Nanobody design against a bacterial anti-sigma factor antagonist

The target is a bacterial anti-sigma factor antagonist, and the binder is a nanobody (VHH) of 113 residues.

Target sequence: MKYDVTQKHNVTVIAPEGELDVSNVPELQQAFHQIVNDGKNKVVFDLNNVTYMDSSALGVLVSGLKELRKNNGTLKIANLSGNVERIFKLTRLIKFFETYASTDQAVMAFN

Starting nanobody: QVQLQESGGGLVQAGGSLRLSCAASGNISSILFFGWYRQAPGKEREFVAAIIFEDFTSYADSVKGRFTISRDNAKNTVYLQMNSLKPEDTAVYYCASGFLEYWGQGTQVTVSS

In silico complex, binder last:
Amino acid sequence: MKYDVTQKHNVTVIAPEGELDVSNVPELQQAFHQIVNDGKNKVVFDLNNVTYMDSSALGVLVSGLKELRKNNGTLKIANLSGNVERIFKLTRLIKFFETYASTDQAVMAFN
Amino acid sequence: QVQLQESGGGLVQAGGSLRLSCAASGNISSILFFGWYRQAPGKEREFVAAIIFEDFTSYADSVKGRFTISRDNAKNTVYLQMNSLKPEDTAVYYCASGFLEYWGQGTQVTVSS
């Protein structure tokens, strides 16, 4: 799985590409774990280049939020659209997560 | 693989109450999401309630204040307490998990006027 991890001010941005499913979910789980182990707790998950998420990938997002909250932080979602947005709406994950139209908006919401 | 089994449906008078149960089994090392959906004859399946983690809940506007979703993690079971039932609540109620990958067979709820 290809993903970028960058810093914008005091916020960590994870920007994966392509399909997120059981074949690459362990890498994503490890990325959340590493961010917390590095003492970082403000995370934006940028969905701009994500074309598909299955239930295992959605579970990682939910668990990632839980881990970040345990460390006095949180997870914000940017660039939710298409079929991924439809699943967020149908499951009411859209109300569970804080969602933003752009990465910049999500980053600014931490400050 | 997750298997879901609903129970608790039946016939009830308007204004009455029912509690639905949904037991999960199979490969369930951690279930993060349960949802209740319903489908009336000739209509599309619609959202009723969801619980994420242990206590984040969401409800359809039409049931808010009357229905309560809860879960028992030790039993891997989710409940839907339905109070002040109305004839328009008549439907087959389905339990879902795995962010809508897994569904139960449904339980009929019929509310007579």

The site is mostly helical and combines hydrophobic surface with several basic residues. In the starting design, F99 in CDR3 lies against target S55, L58, G59, V62, T91 and L93. From CDR1, L32 meets target G59 and V62, and F33 meets target T91. CDR2 residues I52, F53 and F56 gather around target F96, while binder S58 hydrogen-bonds to R92 in a target loop. Numbering is sequential along each chain and follows no antibody scheme.

All structures here are modeled, and the effects on binding are estimates that no experiment has tested. Each variant is made from, and compared with, the best design so far, called the reference. Mutations are always in the binder.

Variant 1. F99->Y comes out far behind the starting design in the prediction. The tyrosine keeps target L58 but leaves the rest of the phenylalanine's patch for target Y52, M53, D54 and I87, with a hydrogen bond to the M53 backbone. Binder D55 gains a salt bridge to target K66, while binder S58 loses its hydrogen bond to target R92. The new polar contacts apparently do not repay the disturbed packing.

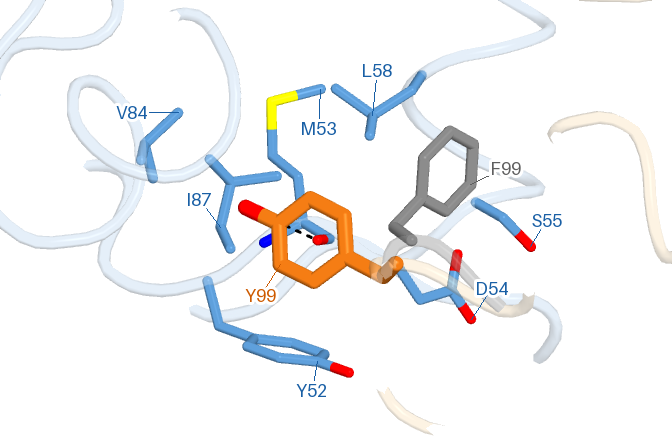
F99->Y near target M53, L58 and I87, with the old binder laid onto the new pose, the old side chain gray, the new one orange and target residues blue. Each close-up shows one of several predicted models, with close polar atoms joined by dashes; some don't hold up in repeat predictions, and the text doesn't count them.

Variant 2. With F56->K + F99->L, the prediction is about level, and the starting design remains the reference. In CDR2, K56 keeps target F96 but lets go of K95. L99 settles against target M53, D54, L58 and I87, and binder I52 and F53 take up contact with target L93. This redistribution of hydrophobic packing may make up for the two missing rings.

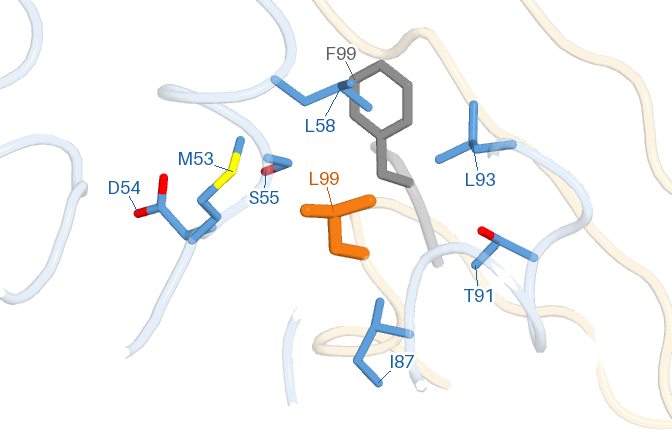
F99->L beside target M53, D54, L58 and I87.

Variant 3. F56->N + F99->Y falls behind in the prediction. This time the tyrosine holds most of the original patch, missing only target T91. The small, polar N56 touches target F96 but not K95, and binder F53 also loses target F96. Thinner CDR2 packing and a hydroxyl near hydrophobic surface could both contribute.

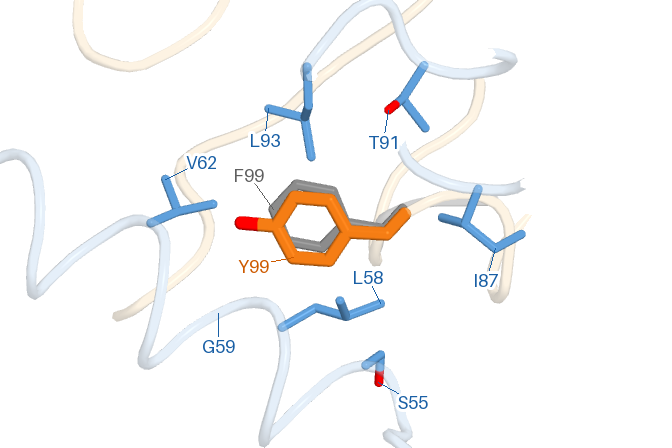
F99->Y among target S55, L58, G59, V62 and L93.

Variant 4. F33->Y + I52->V + G98->M roughly ties with the reference in the prediction and is not kept. Y33 still rests on target T91 and adds a hydrogen bond to its backbone. The shorter V52 still reaches target F96, and M98 in CDR3, like the glycine, only grazes target S55. Binder S58 loses packing on target R92, as does binder F99 on target T91, so gains and losses may cancel.

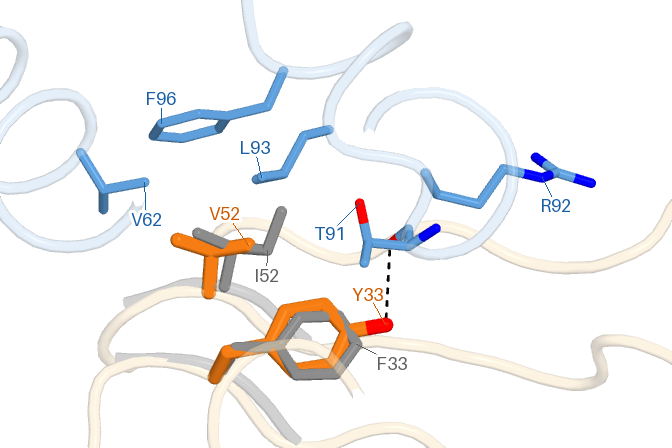
I52->V and F33->Y with target T91, R92, L93 and F96.

Variant 5. For L32->F + G98->A, the prediction is far behind the reference. Although larger than leucine, F32 touches only target G59 and gives up V62, while A98 stays at the fringe of target S55. Binder F53 parts from target F96, and binder S58 from target R92. The rigid ring may fit poorly against the helix, though its effect cannot be separated from that of losing a flexible glycine.

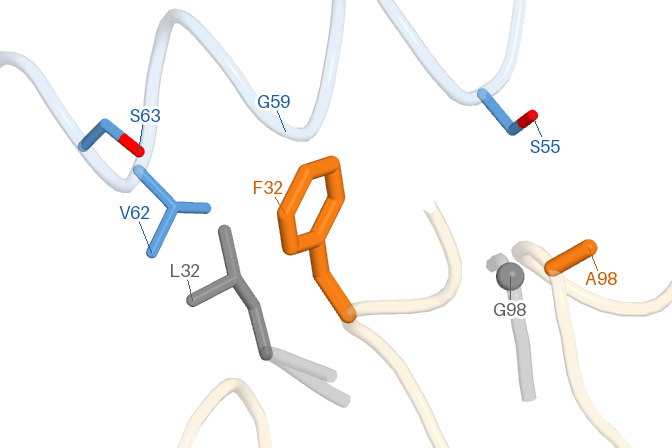
L32->F and G98->A opposite target S55, G59, V62 and S63.

Variant 6. F56->P + L100->F lands far behind in the prediction. In the reference, F56 covers target K95 and F96, and L100 in CDR3 covers target L90 and T91. The variant cannot be placed reliably, so its contacts offer no explanation. Proline could distort CDR2, or phenylalanine could crowd a space that suits leucine.

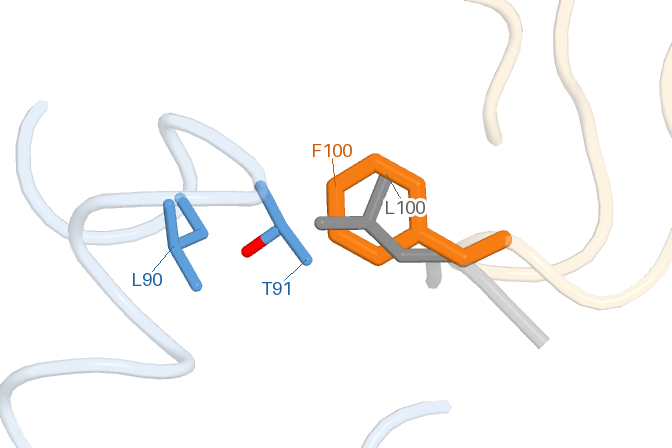
L100->F next to target L90 and T91.

Variant 7. F56->R + E101->A also trails by a wide margin in the prediction. R56 keeps target F96 but brings its positive charge close to target R69. In CDR3, alanine cannot make the glutamate's hydrogen bond to target S55 and hardly reaches that residue. Uncompensated repulsion and the lost bond are both plausible costs.

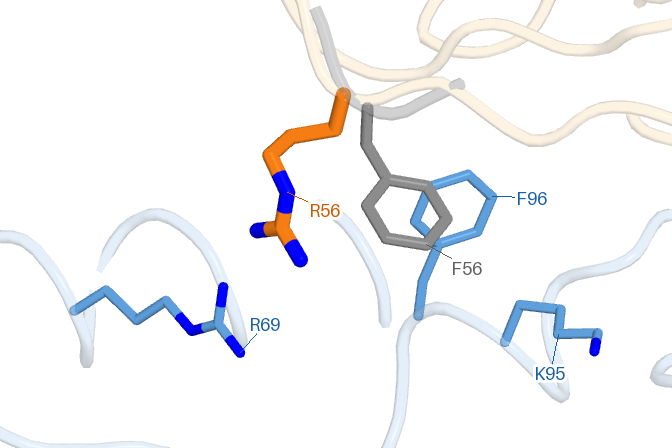
F56->R with target R69, K95 and F96.

Variant 8. F33->W comes out ahead in the prediction and becomes the reference. Tryptophan preserves the packing on target T91 and adds a hydrogen bond to its backbone, which an indole NH can donate and a phenyl ring cannot. Binder E101 loses its packing on target S55. As the only mutation, W33 earns the credit, probably by combining a broad ring with a well-placed donor.

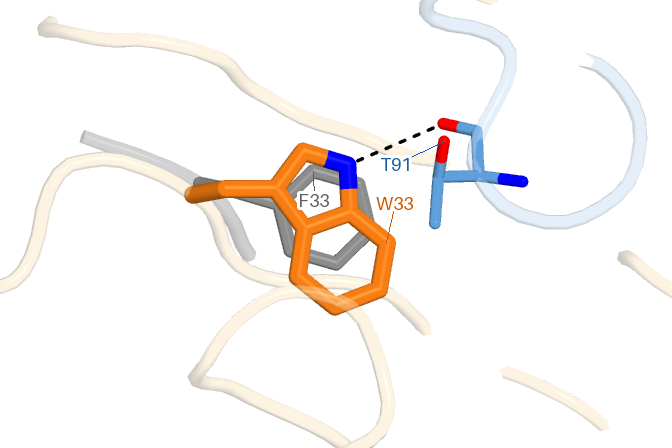
F33->W beside target T91.

Variant 9. F99->I drops far behind the new reference in the prediction. Isoleucine trades target G59, V62 and L93 for D54 and I87, and the nanobody shifts on the site. Binder L32, F53 and F56 lose target V62, K66 and K95, respectively. Since leucine is tolerated in variant 2, albeit alongside another mutation, the trouble may be isoleucine's branching close to the backbone.

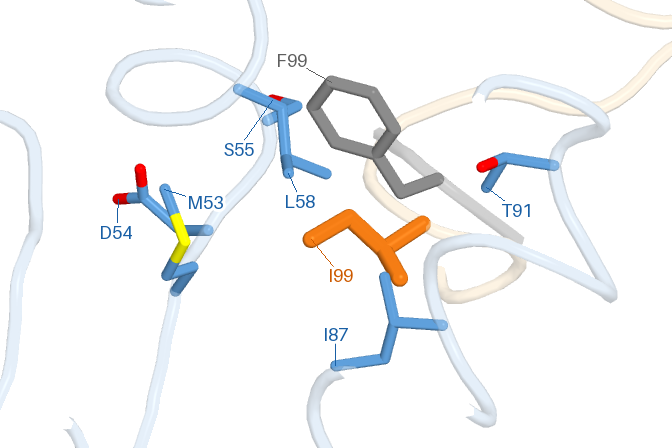
F99->I near target D54, S55, L58, I87 and T91, with the old binder laid onto the new pose.

Variant 10. E54->D + F56->R moves ahead in the prediction, and both mutations are carried forward. Where E54 in CDR2 has no steady partner, binder D54 forms a salt bridge with target R69. R56 lies on target F96 and hydrogen-bonds to its backbone, and binder A50 and F53 pick up target F96 and L65, respectively. R56 is close to target R69, as in variant 7, but the aspartate may now offset that repulsion.

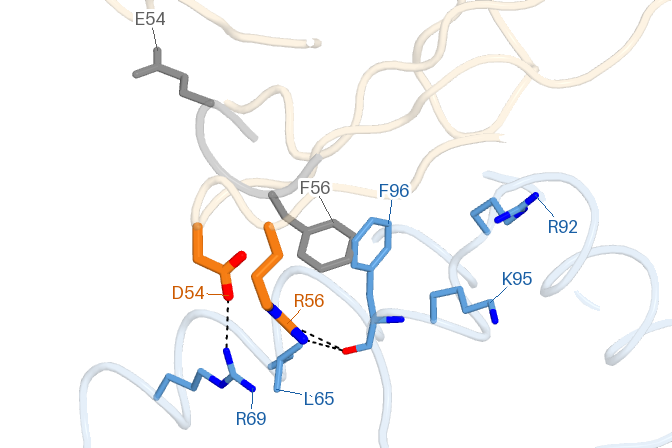
F56->R and E54->D with target L65, R69, K95 and F96.

Variant 11. L32->I + F99->Y ends up behind in the prediction. I32 holds target V62 but loses the leucine's contact with S63, and binder S58 slips off target F96. Y99 meets the same target residues as the phenylalanine: L58, G59, V62 and L93. Placing a hydroxyl there without a partner may be costly, although the CDR1 mutation could share the blame.

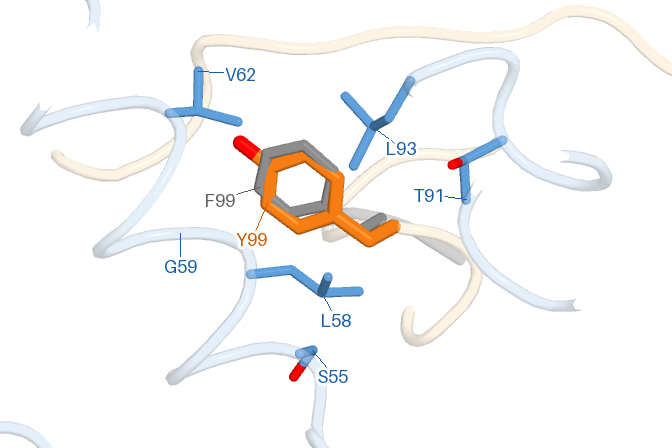
F99->Y against target L58, G59, V62 and L93.

Variant 12. With I52->L + S58->E + G98->N, the design comes out ahead in the prediction, and all three mutations enter the reference. The contacts do little to explain why. L52 sits on target F96 as isoleucine does, and N98 only skims target S55. E58 retains the serine's packing on target R92, K95 and F96 but lacks its hydrogen bond to R92. A negative charge may suit these basic neighbors, though no salt bridge appears.

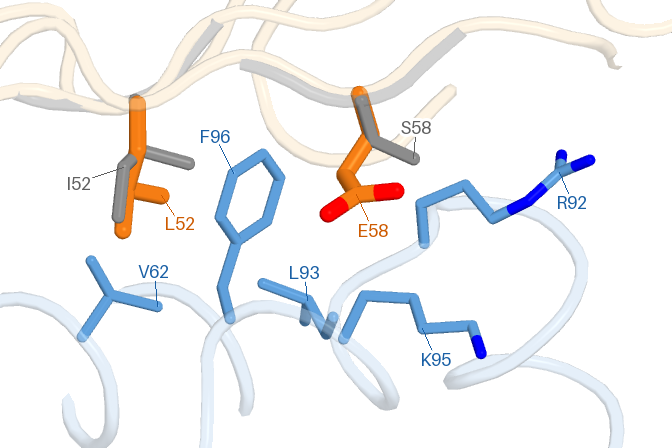
S58->E and I52->L near target R92, K95 and F96.

Variant 13. L52->I + R56->I + E58->D finishes behind in the prediction. Both isoleucines touch target F96, but the arginine's hydrogen bond to its backbone is gone. The shorter D58 makes a salt bridge with target R92 while losing K95 and F96, and binder A50 loses target F96 too. The added ion pair seems insufficient to offset the looser hold around that ring.

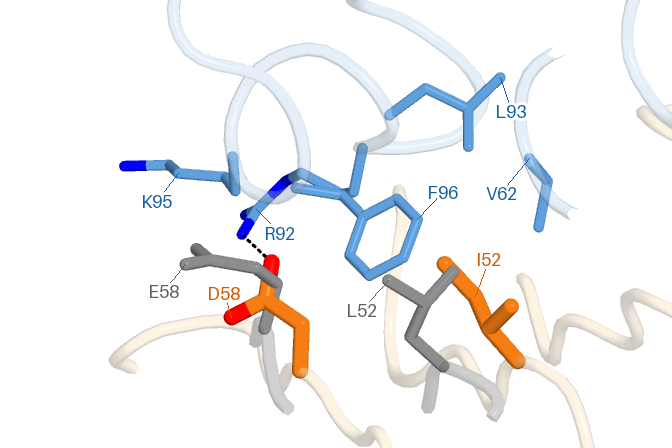
E58->D and L52->I alongside target R92, K95 and F96.

Variant 14. T57->E + E58->Y + F99->K puts the design far behind in the prediction. No dependable pose emerges, so the new contacts are unknown. In the reference, T57 in CDR2 only brushes target F96, whereas E58 and F99 are both well engaged. Putting a charged lysine where phenylalanine meets target L58, V62 and L93 is one likely liability.

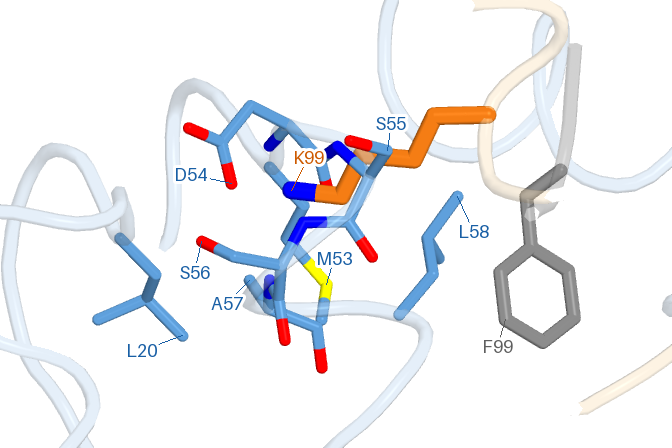
F99->K near target M53, D54, S55 and L58, with the variant laid onto the earlier design's pose.

Variant 15. On its own, F53->L comes out behind in the prediction. The phenylalanine in CDR2 spans target V62, L65 and K66, while leucine makes only a glancing contact with K66. Binder L32 also moves from target V62 and S63 to G59. Hydrophobicity alone appears insufficient here, and the ring's reach and flat face probably matter.

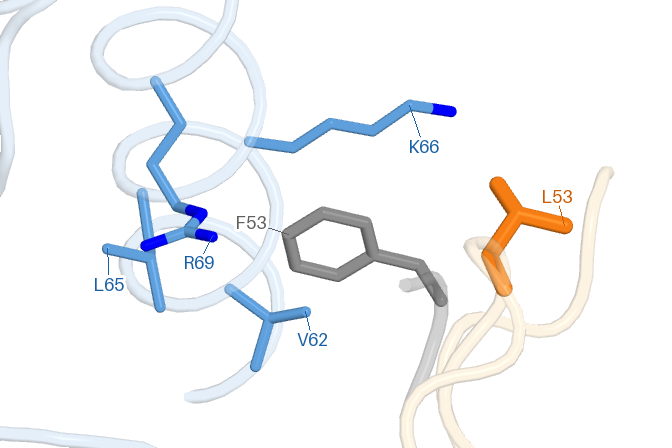
F53->L facing target V62, L65, K66 and R69.

Variant 16. For L52->F + D54->E + E58->L, the prediction falls far behind. F52 touches target L93 as well as F96, and E54 preserves the salt bridge with target R69. The new leucine keeps target R92 and K95, but both it and binder A50 lose target F96. Crowding by the new ring, or removal of an acid beside two basic residues, may be responsible, although the contact changes look modest for so large a drop.

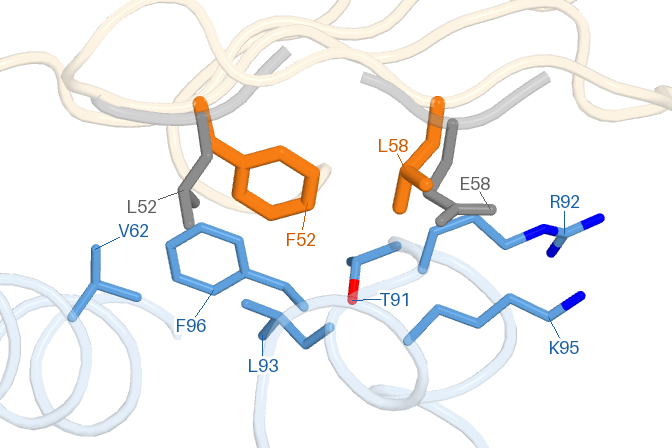
E58->L and L52->F with target R92, L93, K95 and F96.

Variant 17. W33->N + L52->I + F99->S comes out far behind in the prediction. The model finds no trustworthy placement for it. Small polar residues replace both the tryptophan on target T91 and the phenylalanine on target L58, G59, V62 and L93. That presumably removes too much packing surface, whereas isoleucine at binder position 52 is compatible with the earlier references.

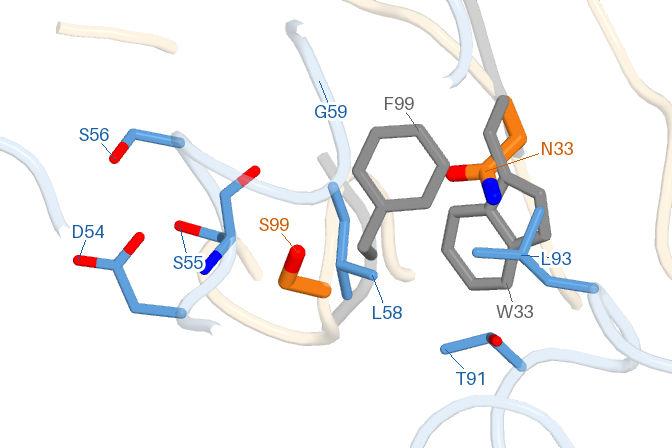
F99->S and W33->N near target S55, L58, T91 and L93, with the variant laid onto the earlier design's pose.

Variant 18. L32->N + R56->I trails the reference in the prediction. N32 stays on target V62 and gains a hydrogen bond to S63. I56 touches target F96 without bonding to its backbone, and binder D54, though unchanged, loses its salt bridge with target R69. The CDR2 losses may outweigh the new bond, and asparagine also costs more than leucine to take out of water.

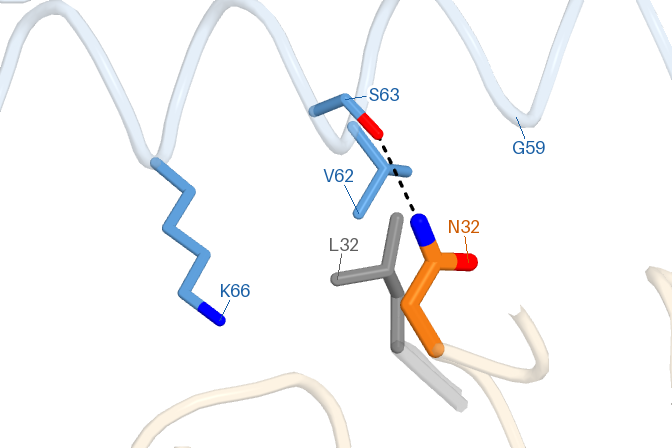
L32->N beside target G59, V62, S63 and K66.

Variant 19. W33->F + F53->Y leaves the design far behind in the prediction. F33 still lies on target T91 but cannot hydrogen-bond to its backbone, undoing the change in variant 8. Y53 keeps target V62 and K66 but loses L65, and binder E58 no longer rests on target R92. The missing tryptophan probably accounts for part of the drop, and the tyrosine's share is uncertain.

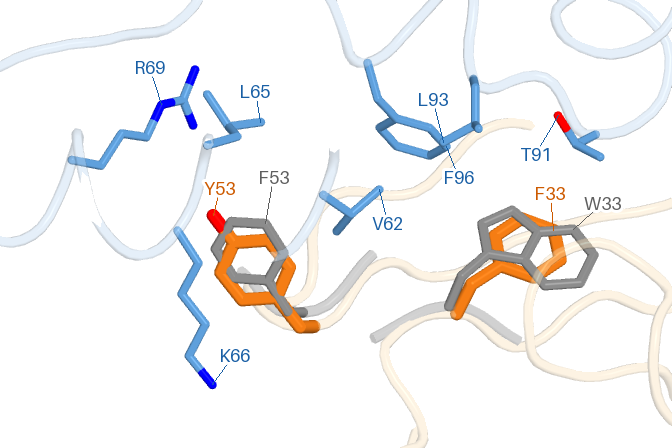
F53->Y and W33->F with target V62, L65, K66 and T91.

The best design overall is variant 12, which comes out far ahead of the start in the prediction and has a confidently modeled interface. It carries F33->W + I52->L + E54->D + F56->R + S58->E + G98->N.

Final nanobody: QVQLQESGGGLVQAGGSLRLSCAASGNISSILWFGWYRQAPGKEREFVAAILFDDRTEYADSVKGRFTISRDNAKNTVYLQMNSLKPEDTAVYYCASNFLEYWGQGTQVTVSS

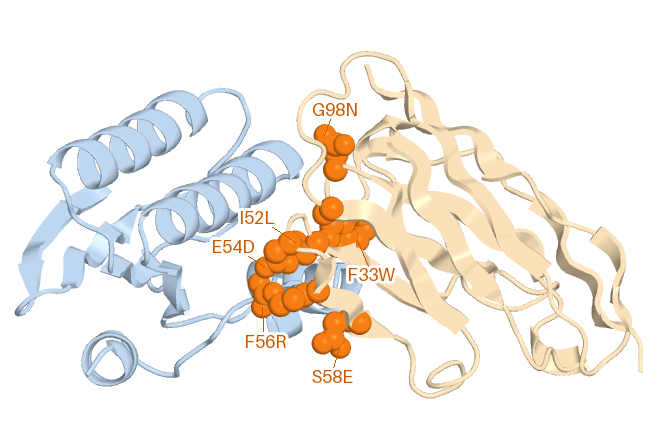
The whole final complex, with the target pale blue, the binder pale orange and the side chains that differ from the start as orange spheres.

Against this target, the predictions favor an interface built around three aromatic binder residues. F99 covers target L58, G59, V62 and L93, F53 spans target V62, L65 and K66, and W33 both packs on target T91 and bonds to its backbone. Leucines at binder positions 32, 52 and 100 fill in against target V62, F96 and T91, respectively. In the framework, Y37 bonds to the backbone of target L90 and F47 rests on target R92, though neither is varied.

Around this core, the favored polar residues match their surroundings. Binder D54 pairs with target R69, binder R56 bonds to the backbone of target F96, binder E58 lies along target R92 and K95, and binder E101 bonds to target S55. The evidence for these comes from combined mutations, so it supports the arrangement more than any single member. Binder position 98 makes little contact with any side chain tried.

The predictions argue against tyrosine or isoleucine at binder position 99, and less directly against lysine or serine. Leucine is the only replacement there found in a variant that stays level. They also disfavor leucine at binder position 53, and combinations that replace L32, remove W33 or put arginine at position 56 without an acid paired to target R69. Several variants gain a hydrogen bond or salt bridge and still fall behind, so new polar contacts look most useful when the hydrophobic packing around them is preserved.